Side-chain swaps in a nanobody against a DUF2267 protein

The target was a DUF2267 domain-containing protein from Micromonosporaceae.

Target sequence: MGEHAKSRPVHEASITPAVRGREPVEAGRLDGVDDRTFAALVAEQAGLAKEEALDLIRATLEQLGGQLSGGESRELALDLPIELAGHVTQHDGQAHPEPLRNFTRHLRERTGLNQDEVTRGLRVVLATLSGLPDSARVQHALGQLPAEYRELARTGA

Starting nanobody, numbered sequentially along the chain: QWQLVESGGGLVQAGGSLRLSCTASGFTVSEHNMAWYRQTAGNEREWVAFIHVFGLIIYAKSVKGRFTISRDNAKNTVYLQMNSLKPEDTAVYYCATKEQTESFGYKYHWGQGTPVTVSS

The two are predicted to dock like this:
Amino acid sequence: MGEHAKSRPVHEASITPAVRGREPVEAGRLDGVDDRTFAALVAEQAGLAKEEALDLIRATLEQLGGQLSGGESRELALDLPIELAGHVTQHDGQAHPEPLRNFTRHLRERTGLNQDEVTRGLRVVLATLSGLPDSARVQHALGQLPAEYRELARTGA
Amino acid sequence: QWQLVESGGGLVQAGGSLRLSCTASGFTVSEHNMAWYRQTAGNEREWVAFIHVFGLIIYAKSVKGRFTISRDNAKNTVYLQMNSLKPEDTAVYYCATKEQTESFGYKYHWGQGTPVTVSS
């Protein structure tokens, strides 16, 4: 792997509340992957209905953004397709990582899926994101989470 | 031992086509993310096309609509069909895969590269 190109200085720290759908500053590197395409992949791989997968993807990205430091949430969004990036909660605060059991409990509460469904879906989402081309920012962001998240994602490339 | 061998590069006129092949040994291409990268002199390698183990296919904006990645699992081979080639596509093309060594840790495996020259 060649040199990691560091982003230019962040021009603006957002002081607004966490905003769903907020556009990332430098998104678009992975054009052609939208919410529906990603949801279909997750649905197939996790045995979910397409709308369930879509809800799970959105909830997962929102929760990840909220648990990462504000800087890492911004960096994560830069490596994601623009529609997916828009779900990453943006803030200027510190990281608030939770145990994986809390993460999956929040996902169950938000999606109505059971633990097995959430676990299968989350595994697919994390493995897919960590496997994207030029995903150094994704890798760095996920490194802020407890090791159990990384272990959950091991089954993918 | 994981190995990747690229072939199919060469000299072609602008507007022409080439098909690159990447044959893997030591692992099964259908079980791993596979990518094509390219590198011009003095620059870092840049990704061109990607196929995720789950079937997601992504292209760099500069090649979308002109290049097609595919795989033939029976031959353990990944292809890059390059159409409507431009002089800017001149590069050494590399096949690559990431071997996951930990949950988020990985090691890249690269082929030797196959040079492509597109003359104007």

All structures and binding effects described here were predicted by computation, and none was measured.

Trial 1. Alanine in place of Ser103 on the binder left predicted binding level with the starting design. In the binder's CDR3 loop, serine had rested against target Arg150, and alanine did the same despite a shift in pose. The serine hydroxyl therefore seemed to add little, and the starting design remained the running best.

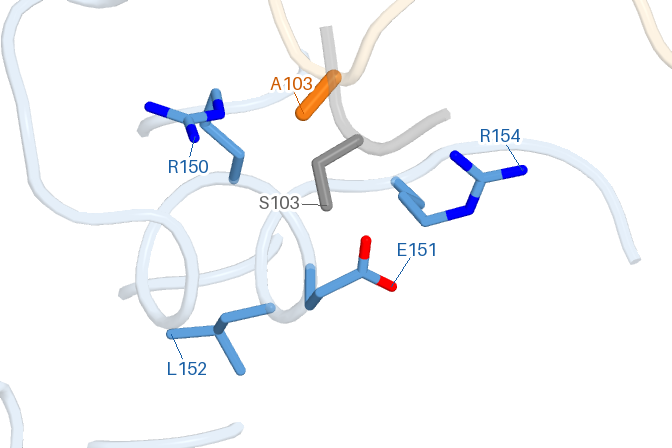
Alanine in place of Ser103 near target Arg150 and Arg154, with the old side chain gray, the new one orange and target residues blue. Each close-up shows one of several predicted models, with close polar atoms joined by dashes; the discussion ignores those that don't recur across predictions.

Trial 2. Glycine in place of Ser103 was modeled together with arginine in place of Lys107, and the pair appeared to enhance binding. Glycine only grazed target Arg150, and neither side chain at 107 held a lasting contact. As the binder resettled, its Tyr106 came against target Ser130 and Gly131, and its Lys98 gained a hydrogen bond to the Gly131 backbone, while its Phe50 left Gly131. This new seating may have explained the gain, though neither swap could be credited alone. Both were carried forward.

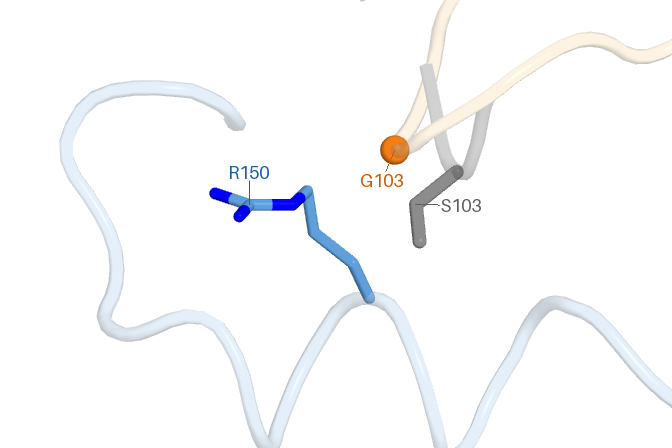
Glycine in place of Ser103 beside target Arg150, with the old binder laid onto the new pose.

Trial 3. The variant with histidine in place of Tyr59 was predicted to bind about as tightly as the running best. The pose moved, but either ring at this CDR2 position merely brushed target Asp31, suggesting that little was at stake there. The swap was not kept.

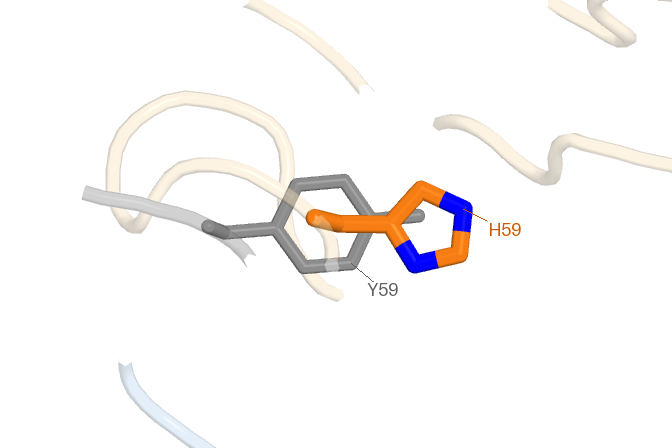
Histidine in place of Tyr59, with no target residue near enough to be drawn.

Trial 4. With isoleucine in place of Phe50, the modeled interface bound far worse. The CDR2 phenylalanine had lain against Leu132 and Pro133 in a target loop. A flat aromatic ring suits the face of a proline, and a smaller, branched side chain may have been unable to cover it. The variant could not be placed reliably on the target, so its contacts were unknown. Phe50 stayed.

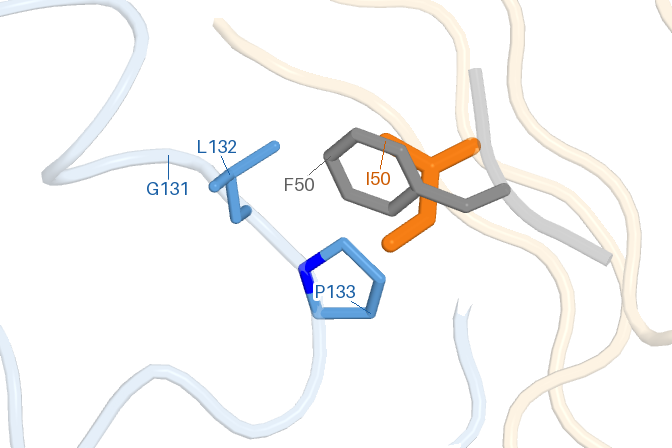
Isoleucine in place of Phe50, with target Gly131, Leu132 and Pro133.

Trial 5. When the binder took on methionine in place of His32, the computed result was essentially no change in binding. This CDR1 histidine had no stable contact, and methionine only just reached target Ala157. The shifted pose added a hydrogen bond between the backbone of binder Phe54 and target Gln45, without evident benefit. The running best stood.

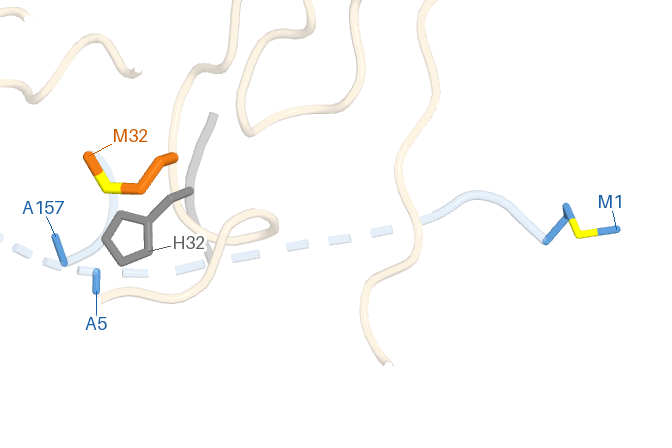
Methionine in place of His32, with target Met1, Ala5 and Ala157.

Trial 6. With methionine in place of Gly103, binding was expected to be comparable to that of the running best. Where glycine had skimmed target Arg150, methionine lay against target Leu126, Ala127, Arg150, Leu152 and Ala153, and its backbone hydrogen-bonded to Ser130. However, the neighboring binder Phe104 lost its contacts with target Ser130 and Ala153. The methionine seemed to win surface partly at its neighbor's expense, and it was not kept.

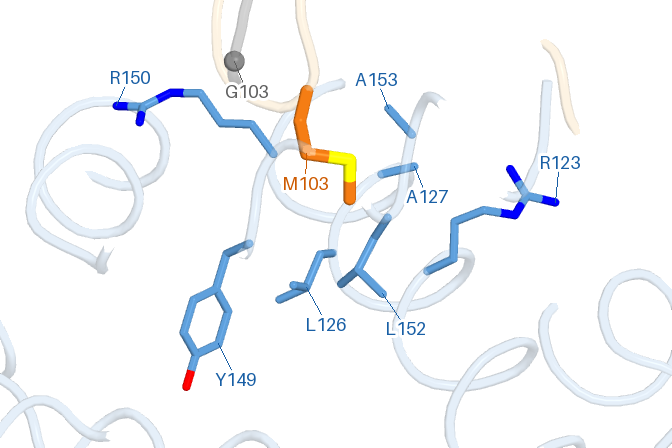
Methionine in place of Gly103 among target Leu126, Ala127, Arg150, Leu152 and Ala153, with the old binder laid onto the new pose.

Trial 7. Arginine in place of Gly105 on the binder raised predicted binding above the running best. Old and new residues alike only brushed target Gln139, so the local contacts did not explain the gain. The benefit may have come through the altered pose, in which binder Trp47 met target Arg29, binder Ile58 met target Pro133, and the backbone of binder Phe54 hydrogen-bonded to target Gln45. This CDR3 swap was carried forward.

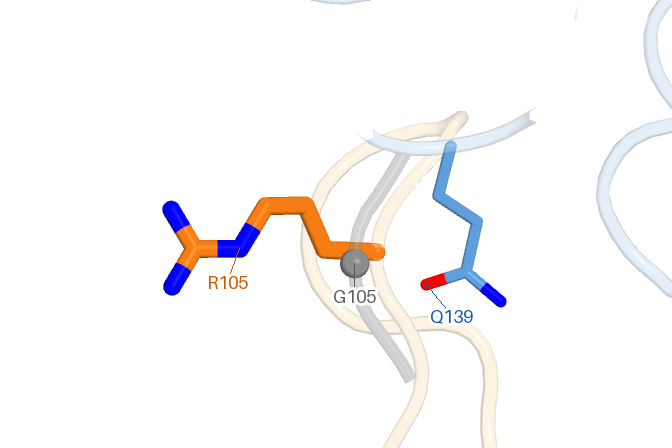
Arginine in place of Gly105 beside target Gln139.

Trial 8. Leucine in place of Gln100 and glycine in place of Phe104 were modeled together, and they appeared to impair binding severely. Glutamine had hydrogen-bonded to the backbone of target Ala153 and Thr155 and to the Thr155 side chain, whereas nonpolar leucine kept only the packing against Arg154. Phenylalanine had nestled among target Leu126, Ser130, Leu142, Tyr149, Arg150 and Ala153, all in helices, whereas glycine just grazed Gln139. Either loss from CDR3 could have been costly, and both swaps were dropped.

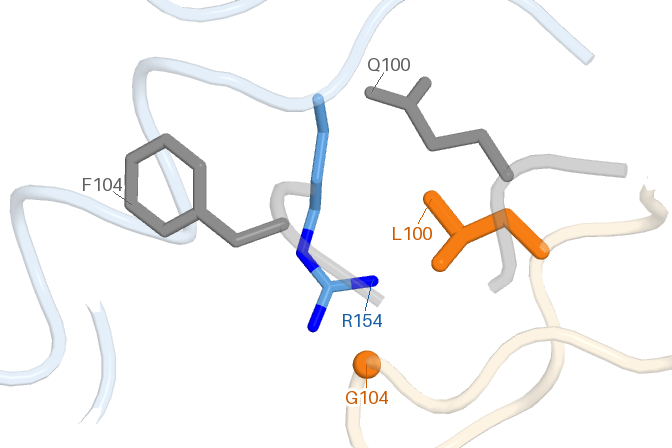
Leucine in place of Gln100 and glycine in place of Phe104, with target Arg154 and the old binder laid onto the new pose.

Trial 9. The variant with asparagine in place of both Gly55 and Leu56 was predicted to bind less tightly than the running best. In CDR2, position 55 lost its faint contact with target Leu41, and position 56 kept Leu41 but lost target Val33. Binder His52 also moved toward target Leu41, giving up its hydrogen bond to the Ala127 backbone and its contacts with Thr128 and Gly131. Polar amides may have suited this hydrophobic patch poorly, but their separate effects were unknown. Neither was kept.

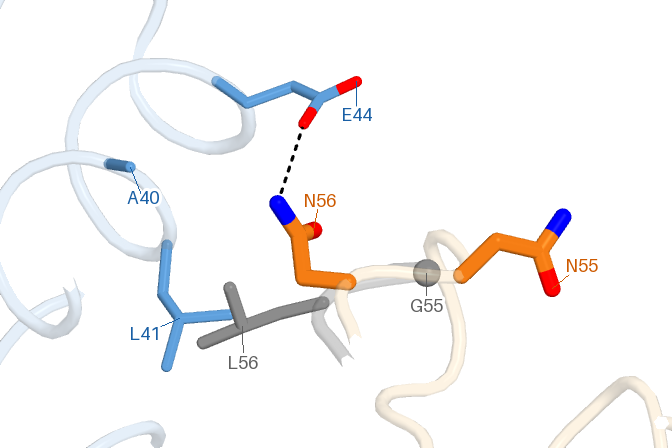
Asparagine in place of Gly55 and Leu56 near target Ala40, Leu41 and Glu44, with the old binder laid onto the new pose.

Trial 10. With serine in place of Val53 and glutamine in place of Tyr106, the modeled interface bound far worse. Valine had leaned on target Thr155, a contact that serine did not maintain. Tyrosine had covered target Ser130, Gly131 and Gln139 while hydrogen-bonding to Ser130 and the Ala127 backbone, and glutamine made only glancing contact there. Losing the broad ring was a plausible cause, although the valine swap may have shared the blame. Both were discarded.

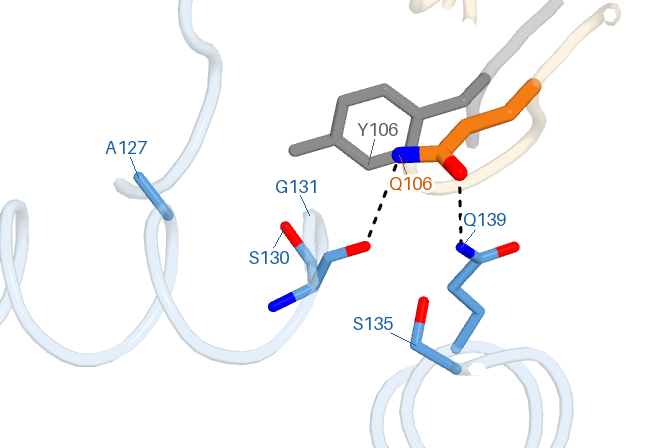
Glutamine in place of Tyr106, with target Ala127, Ser130, Gly131 and Gln139.

Trial 11. When the binder took on phenylalanine in place of Tyr106, the computed result was a loss of binding. The ring still covered target Ser130, Gly131 and Gln139, but the hydrogen bonds to Ser130 and the Ala127 backbone disappeared. Binder Gln100 also lost its bond to target Ala153, and binder Phe104 slipped off target Leu126. The hydroxyl thus seemed to help seat CDR3 in this design, and tyrosine was retained.

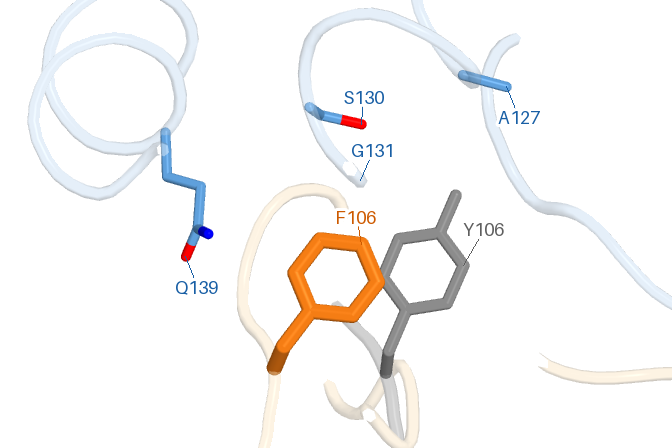
Phenylalanine in place of Tyr106, with target Ala127, Ser130, Gly131 and Gln139.

Trial 12. With threonine in place of Tyr106, binding was expected to be much poorer. Threonine held none of tyrosine's contacts, and binder Lys98 lost its hydrogen bonds to the backbone of target Gly131 and Leu132. A new salt bridge from binder Lys61 to target Glu26 did not compensate. Since phenylalanine had cost less, the reach and flat surface of the ring appeared to supply something that a hydroxyl on a short side chain could not. The swap was rejected.

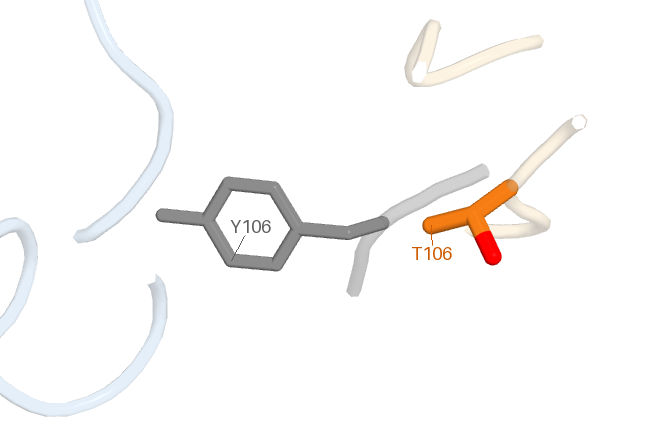
Threonine in place of Tyr106, with the old binder laid onto the new pose and no target residue near enough to be drawn.

Trial 13. Alanine in place of Gly55 on the binder lowered predicted binding. Glycine's light touch on target Leu41 vanished, and binder Trp47 parted from target Arg29 as the pose changed. These small losses hardly explained the result. Glycine allows backbone turns that other residues resist, which might account for both this trial and the asparagine variant in trial 9. Gly55 stayed.

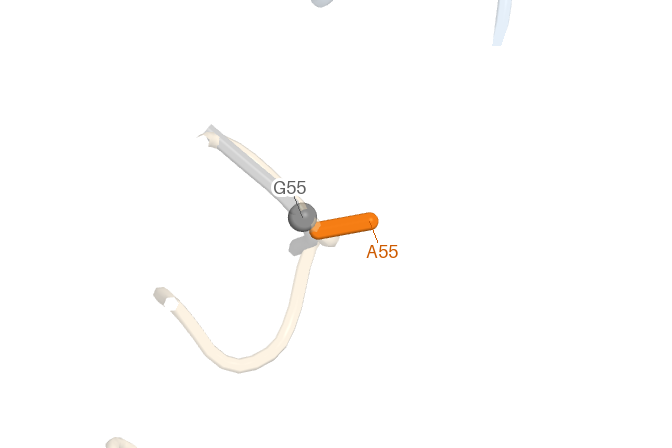
Alanine in place of Gly55, with no target residue near enough to be drawn.

Trial 14. Aspartate in place of Gly103 and glycine in place of Phe104 were modeled together, and they appeared to impair binding. Each new residue only skimmed target Arg150, and phenylalanine's extensive packing against the target helices was gone. New hydrogen bonds, from binder Asn33 to the target Gly131 backbone and from binder Tyr37 to target Asp134, may have softened the loss. As in trial 8, the missing ring was a likely cause but was not isolated. Neither swap was kept.

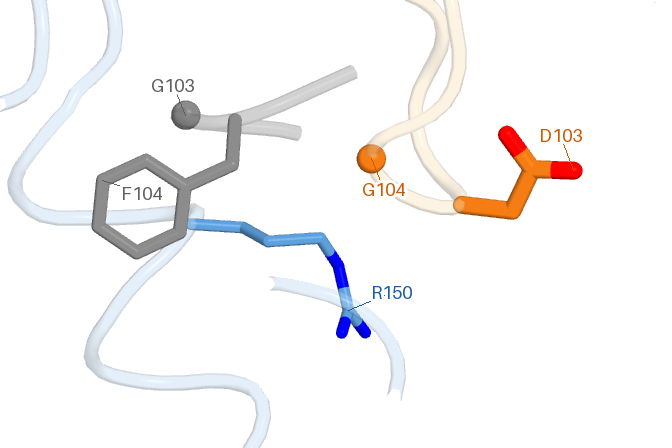
Aspartate in place of Gly103 and glycine in place of Phe104 near target Arg150, with the old binder laid onto the new pose.

Trial 15. The variant with leucine in place of Lys98 was predicted to bind more tightly than the running best. This CDR3 lysine had hydrogen-bonded to target Ser135 and the backbone of Gly131 and Leu132, whereas leucine scarcely reached Gly131 and Leu132. In the new pose, binder Asn33 bonded to the target Gly131 backbone, binder Tyr37 bonded to target Asp134, and binder Lys61 met target Asp31, although binder Tyr106 lost its bond to target Ser130. Burying a charge is costly, so lysine's bonds may not have repaid its removal from water. The swap was carried forward.

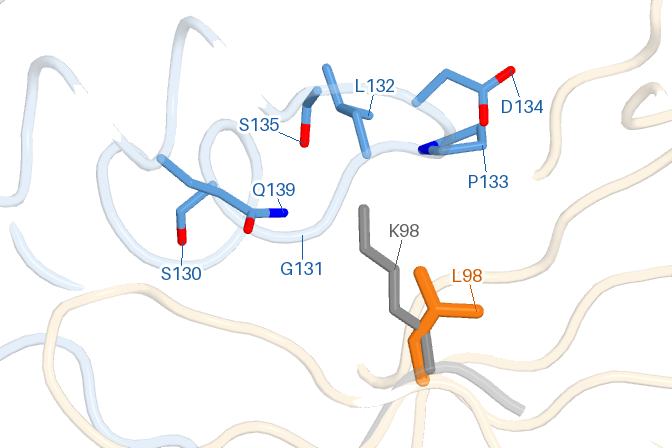
Leucine in place of Lys98, with target Gly131, Leu132, Asp134 and Ser135.

Trial 16. With aspartate in place of Gly103 and alanine in place of Tyr106, the modeled interface bound far worse. Aspartate lost glycine's slight contact with target Arg150. Alanine gave up tyrosine's packing against target Ser130 and Gly131 and only brushed Gln139, while binder Gln100 lost its bond to the target Ala153 backbone. The result fitted the earlier losses of the ring at 106, though aspartate may have contributed. Both swaps were dropped.

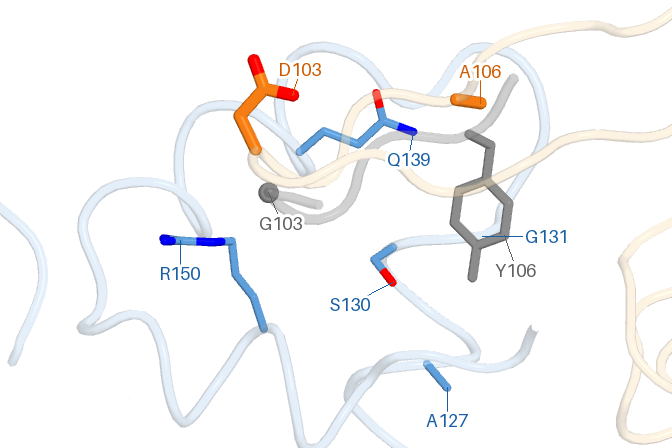
Aspartate in place of Gly103 and alanine in place of Tyr106, with target Ser130, Gly131, Gln139 and Arg150.

The best design overall came from trial 15 and was predicted to bind far better than the start, with a confidently modeled interface. It carried leucine in place of Lys98, glycine in place of Ser103, and arginine in place of both Gly105 and Lys107.

Final sequence: QWQLVESGGGLVQAGGSLRLSCTASGFTVSEHNMAWYRQTAGNEREWVAFIHVFGLIIYAKSVKGRFTISRDNAKNTVYLQMNSLKPEDTAVYYCATLEQTEGFRYRYHWGQGTPVTVSS

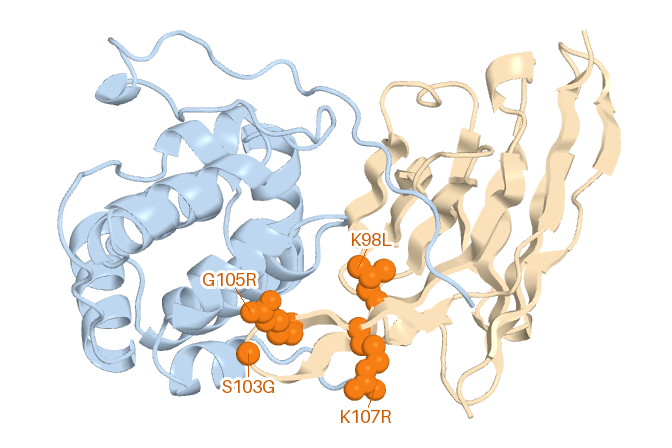
The whole final complex, with the target pale blue, the binder pale orange and the side chains that differ from the start as orange spheres.

Against this target, the predictions favored a binder built around aromatic side chains. The clearest cases were Phe50, against target Leu132 and Pro133, and Tyr106, over target Ser130 and Gly131, where even phenylalanine fell short. Paired swaps also pointed, less firmly, to a large hydrophobic ring at binder position 104 among the target helices, a hydrogen-bonding amide at 100 beside target Ala153 and Thr155, and nonpolar side chains at 53 and 56. Binder Trp47, His52, Phe54 and Ile58 supplied much of the remaining contact but were never varied.

Around this core of the binder, the predictions favored glycine at 55, leucine over lysine at 98, arginine over glycine at 105, and Gly103 with Arg107 as a pair. They disfavored shrinking the aromatic anchors or adding a side chain at 55, and they gave no reward for added contacts at 103 that came at the expense of Phe104.